Editing a nanobody against a helix-turn-helix regulator

The starting design is a 113-residue nanobody modelled against a mostly helical surface of its target, a helix-turn-helix transcriptional regulator from Dolosigranulum pigrum. All structures and binding outcomes here are computer predictions, not measurements.

Target sequence: MSVNKYIRCYRYLFSGNITLQTLADISHLSKYYISHSFKEEIGQSPIDYLNTQRIENAKILLESTNYSITEIARFTGFSSQSFFSQRFKEFIGQSPSHYRKQHVQSTSL

Starting nanobody: QVQLQESGGGLVQPGGSLRLSCAASGTIFEISYMGWYRQAPGKERELVASINPGGTTLYAESVEGRFTISRDNVKNTLYLQMNSLKPEDTAMYYCRDLNTKSWGQGTQVTVSS

Numbering runs sequentially along each chain, not by an antibody scheme. In the binder's first binding loop, CDR1, I28 and I31 meet hydrophobic target side chains, E30 pairs with target R8, and Y33 reaches target N57, F75 and T76. CDR2 gathers S50, N52, T56 and L58 around target F75. In CDR3, L98 meets target I60, and N99 hydrogen-bonds to target Y49, Q53 and N57. Each round makes one edit to the parent, the best binder so far.

What does L58T do in CDR2? It is predicted to bind worse, so the parent keeps leucine. L58 lies against the rings of target Y67 and F75, whereas the threonine variant cannot be placed reliably. A shorter, more polar side chain probably covers these rings less well.

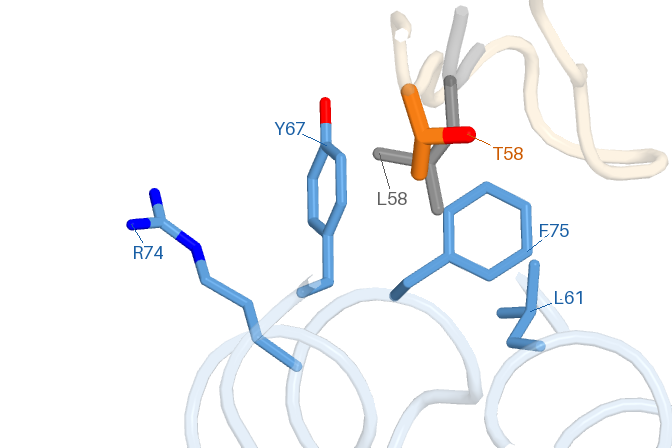
L58T near target L61, Y67, R74 and F75, with the old side chain gray, the new one orange and target residues blue. These views use one predicted model apiece and draw its polar contacts as dashes; the text counts only contacts that most of the models share.

How does T56N fare in the same loop? It comes out behind in the prediction and is dropped. Binder T56 rests on target F75, and the variant's pose is uncertain. Asparagine lacks threonine's methyl group, which may be what suits the aromatic surface.

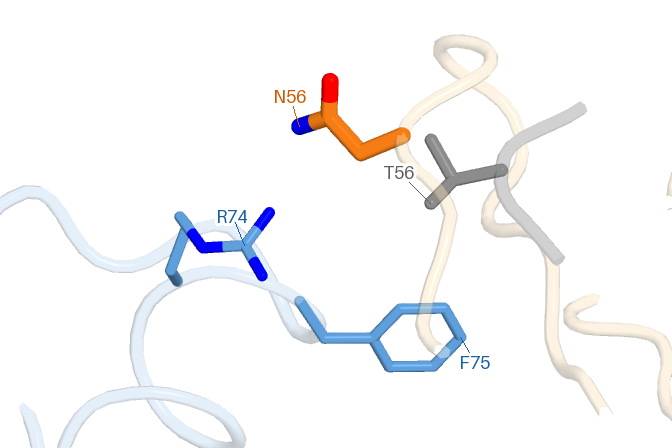
T56N beside target R74 and F75.

What happens when N52Q lengthens a CDR2 side chain by one carbon? The modelled interface deteriorates, and N52 stays. This asparagine both touches target F75 and hydrogen-bonds to its backbone. Glutamine gives no dependable pose, but its extra reach may put the same amide out of position.

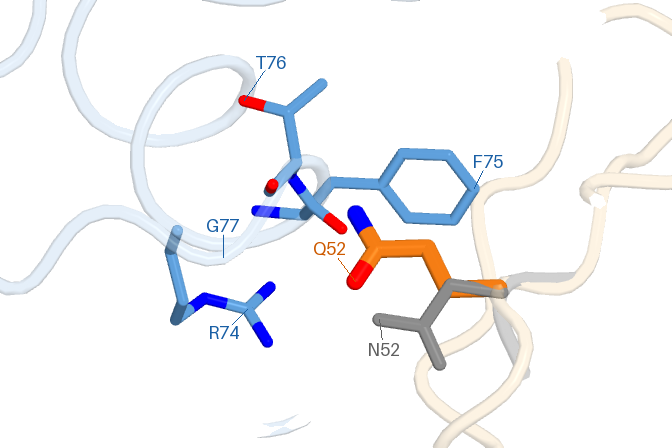
N52Q laid onto the parent's pose, with target R74, F75, T76 and G77.

Does R96L, which removes a charge from CDR3, change the prediction? It comes out about level, and the parent is retained. Binder R96 only grazes target I60, and leucine finds no consistent partner, so the position seems to contribute little with either residue.

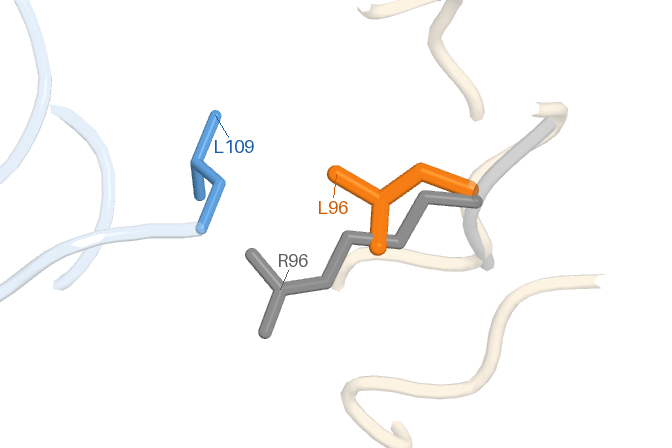
R96L with target L109, the old binder laid onto the new pose.

What follows when Y33F removes a hydroxyl from CDR1? The modelled interface improves, and this variant becomes the parent. Tyrosine lies against target N57 and F75 and hydrogen-bonds to the backbone of T76. Phenylalanine gives up that bond but contacts target F14, N57, F75 and T76. In this setting, broader packing may outweigh the lost bond.

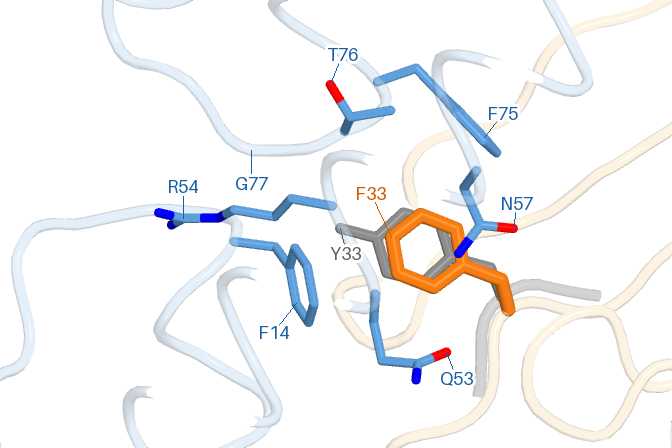
Y33F among target F14, N57, F75 and T76.

How does the new parent respond to N52G, which removes a CDR2 side chain? The predicted loss is large, and the edit is discarded. Glycine cannot reproduce asparagine's side-chain contacts with target F75, and it may also loosen the loop. Without a trustworthy pose, these explanations cannot be separated.

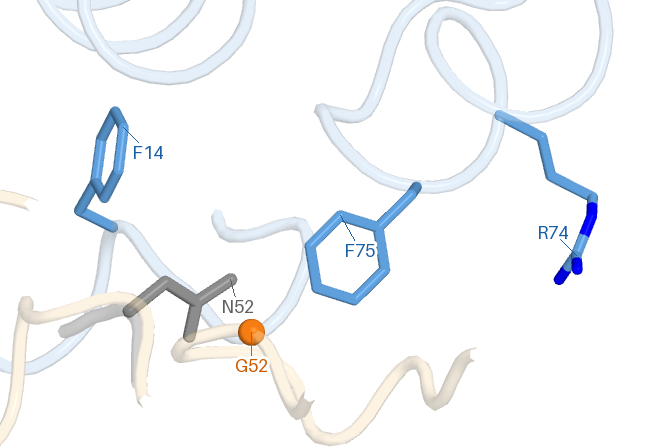
N52G near target F14, R74 and F75.

What about an aromatic ring in CDR2, through S50F? The edit is predicted to destabilize the complex, so serine remains. Little S50 already reaches target F75. The variant has no settled placement, perhaps because a second ring crowds that space.

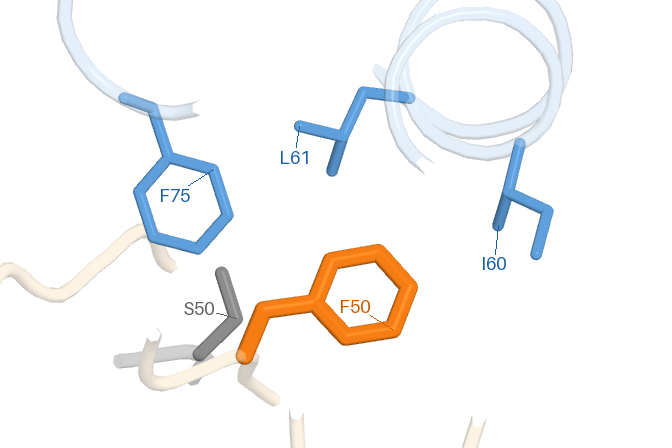
S50F with target I60, L61 and F75.

Does Y59H matter at the end of CDR2? Predicted binding is essentially unchanged, and the parent stands. Binder Y59 hydrogen-bonds through its backbone to target Y67. Histidine merely brushes that residue, and the backbone bond from binder A60 to it also disappears. The contacts do not explain why these losses cost so little.

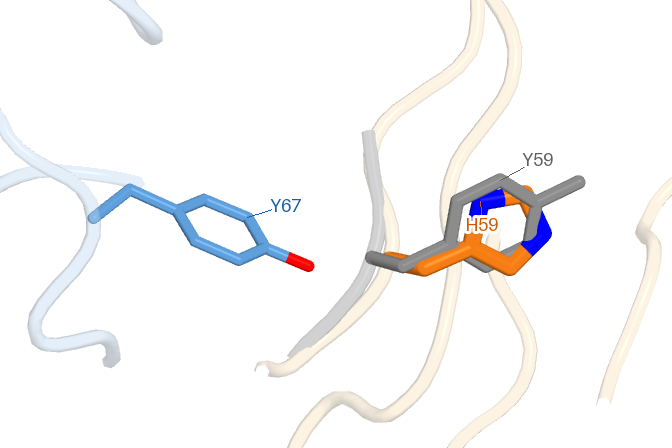
Y59H beside target Y67, the old binder laid onto the new pose.

How does F33V, a small branched residue in place of the CDR1 ring, compare? It falls behind in the prediction and is set aside. Binder F33 spans target F14, N57, F75 and T76. Valine, which yields no reliable pose, is also hydrophobic but probably too short to cover that patch.

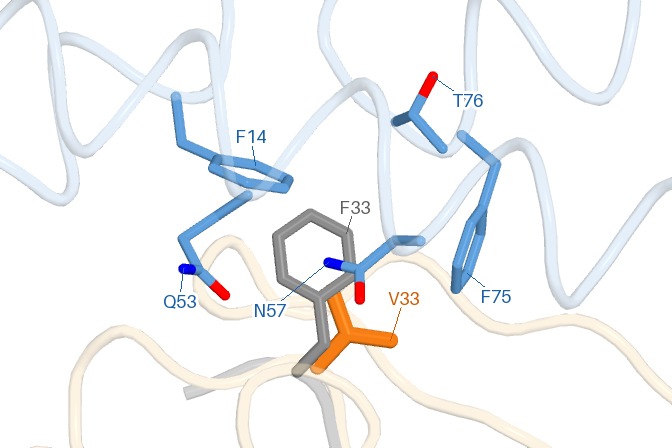
F33V among target F14, N57, F75 and T76.

What does a positive charge in CDR2 do, with N52K? The variant is predicted to bind far worse, so asparagine is kept. Its bond to the backbone of target F75 gives way to an uncertain pose. Glutamine, glycine and lysine all lose here, suggesting that the site favors a short amide.

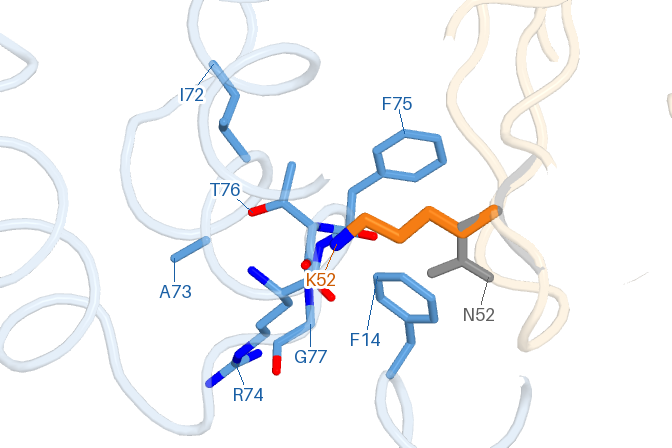
N52K laid onto the parent's pose, with target F14 and I72 through G77.

What comes of I28L, which shifts a side-chain branch in CDR1? It brings a predicted gain and is carried forward alongside F33. In the parent, I28 touches target I7, E41 and I42, while leucine keeps only I42. These contacts do not account for the gain, though the different shape might let the loop sit more comfortably.

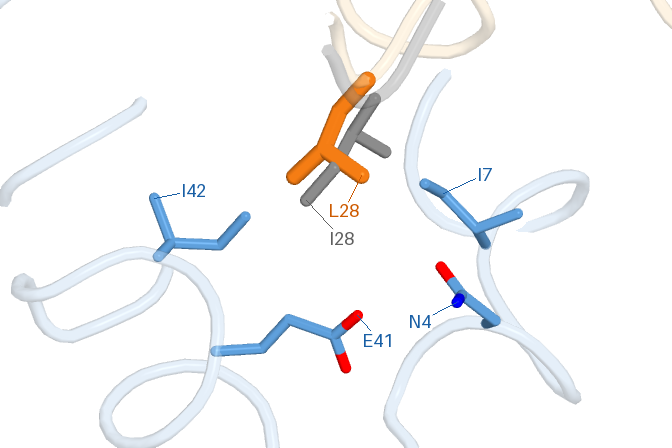
I28L near target N4, I7, E41 and I42.

How does this parent take F33E, an acid in CDR1? The modelled interface deteriorates sharply, and the edit is rejected. The ring that meets target F14, N57, F75 and T76 is gone, and no clear pose emerges. Burying an unpaired charge beside aromatic residues could explain a heavier loss than with valine.

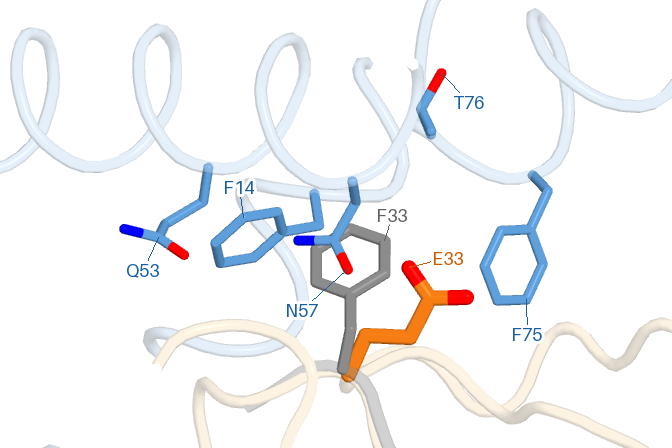
F33E laid onto the parent's pose, with target F14, N57, F75 and T76.

What is the effect of enlarging a CDR2 residue with I51W? It comes out far behind in the prediction, leaving the parent in place. Binder I51 has only a glancing contact with target F75, so losing it hardly explains the result. This position usually faces a nanobody's core, where tryptophan might distort the loop, but the variant's pose is too uncertain to tell.

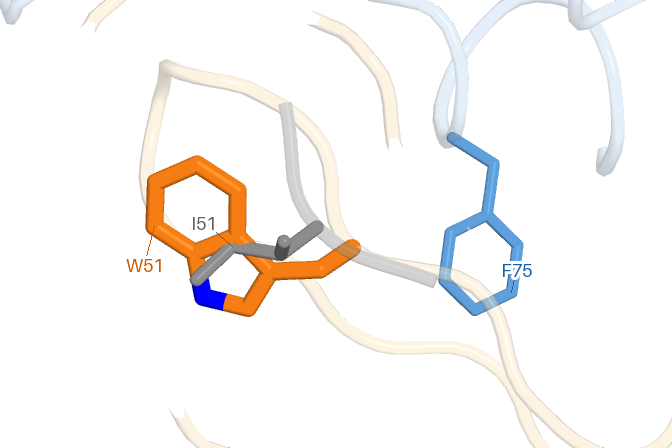
I51W beside target F75.

What happens with I31R in the middle of CDR1? It is predicted to destabilize the complex greatly, and isoleucine stays. Binder I31 nestles among target I7, Y10, F38 and Y49. The arginine variant cannot be positioned with confidence, plausibly because a long, charged side chain is a poor match for this hydrophobic pocket.

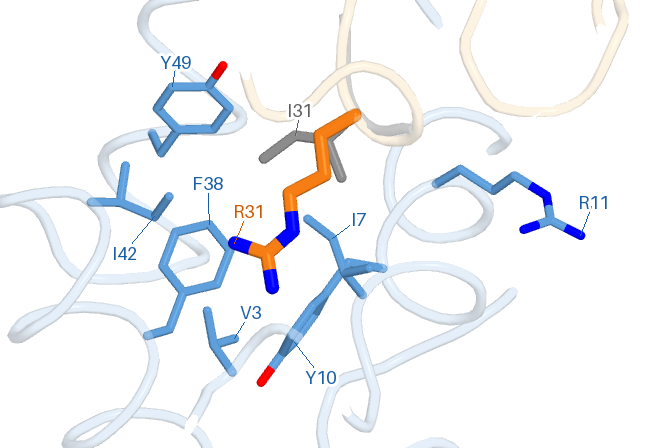
I31R laid onto the parent's pose, with target I7, Y10, R11, F38 and Y49.

How does CDR2 respond to a branched hydrophobic residue, with S50I? The result is a predicted loss, so serine is retained. Isoleucine keeps serine's contact with target F75 and adds target L61, while binder E30 gains a salt bridge to target R8. The added contacts do not explain the loss. Together with S50F, it suggests that this position prefers something small or polar.

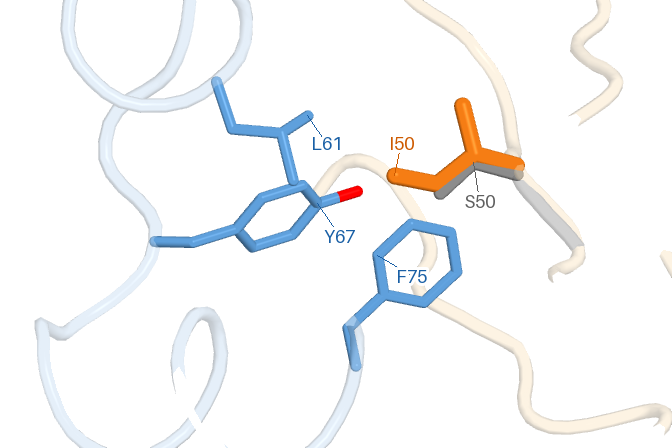
S50I with target L61, Y67 and F75.

What does F33Y do, returning the CDR1 hydroxyl now that L28 is present? The variant is predicted to bind far better and becomes the parent. Tyrosine keeps the contacts with target N57, F75 and T76 and restores the hydrogen bond to the T76 backbone. Binder residues 33 and P53 leave target F14, but binder I31 picks it up, and both E30 and I31 gain contact with target R11. Since the opposite edit is favored with I28, leucine may let the loop make the bond and pack well at once.

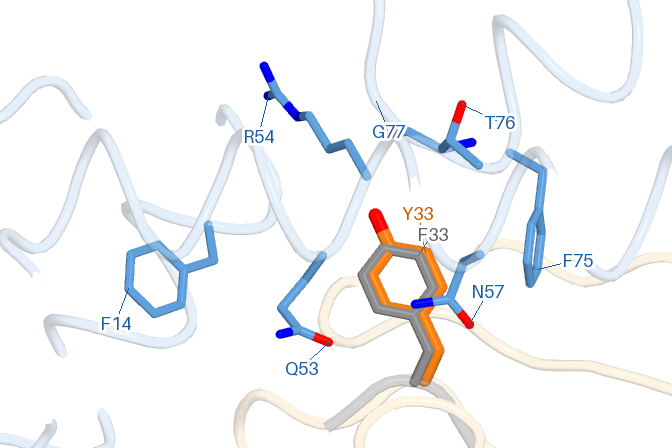
F33Y among target F14, N57, F75 and T76.

This design is the best overall: QVQLQESGGGLVQPGGSLRLSCAASGTLFEISYMGWYRQAPGKERELVASINPGGTTLYAESVEGRFTISRDNVKNTLYLQMNSLKPEDTAMYYCRDLNTKSWGQGTQVTVSS

It comes out far ahead of the start in the prediction, although its modelled interface is only moderately confident. The two accepted edits at position 33 cancel, leaving I28L as the sole difference.

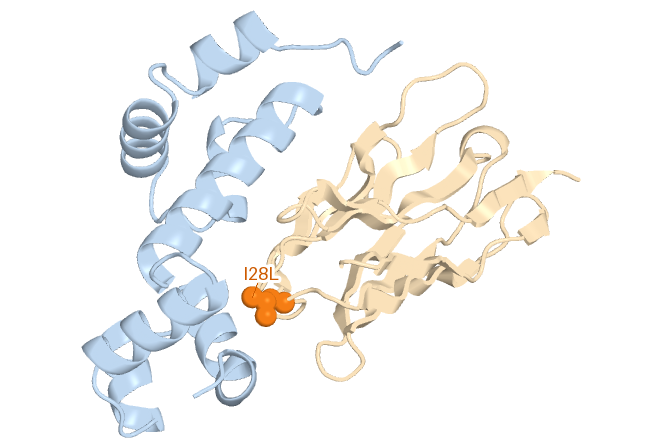
The whole final complex, with the target pale blue, the binder pale orange and the I28L side chain as orange spheres.

Against this target, the predictions favor a hydrophobic CDR1 with an aromatic anchor. That means leucine at binder position 28 against target I7 and I42, isoleucine at 31 among target Y10, F14, F38 and Y49, and a ring at 33. With L28, the preferred ring is tyrosine, bonded to the backbone of target T76. Around target F75, they favor a small serine at binder position 50, asparagine at 52 for the backbone bond, threonine at 56 and leucine at 58, with isoleucine kept at 51.

The final model also pairs binder E30 with target R11, N99 with target N57 and K101 with target E56, and sets binder L47 and L98 against target T65 and I60, though no round tests these. The predictions argue against charge at binder positions 31, 33 and 52, added bulk at 50 and 51, smaller side chains in place of the ring at 33 or the leucine at 58, an amide at 56, and a change of length at 52.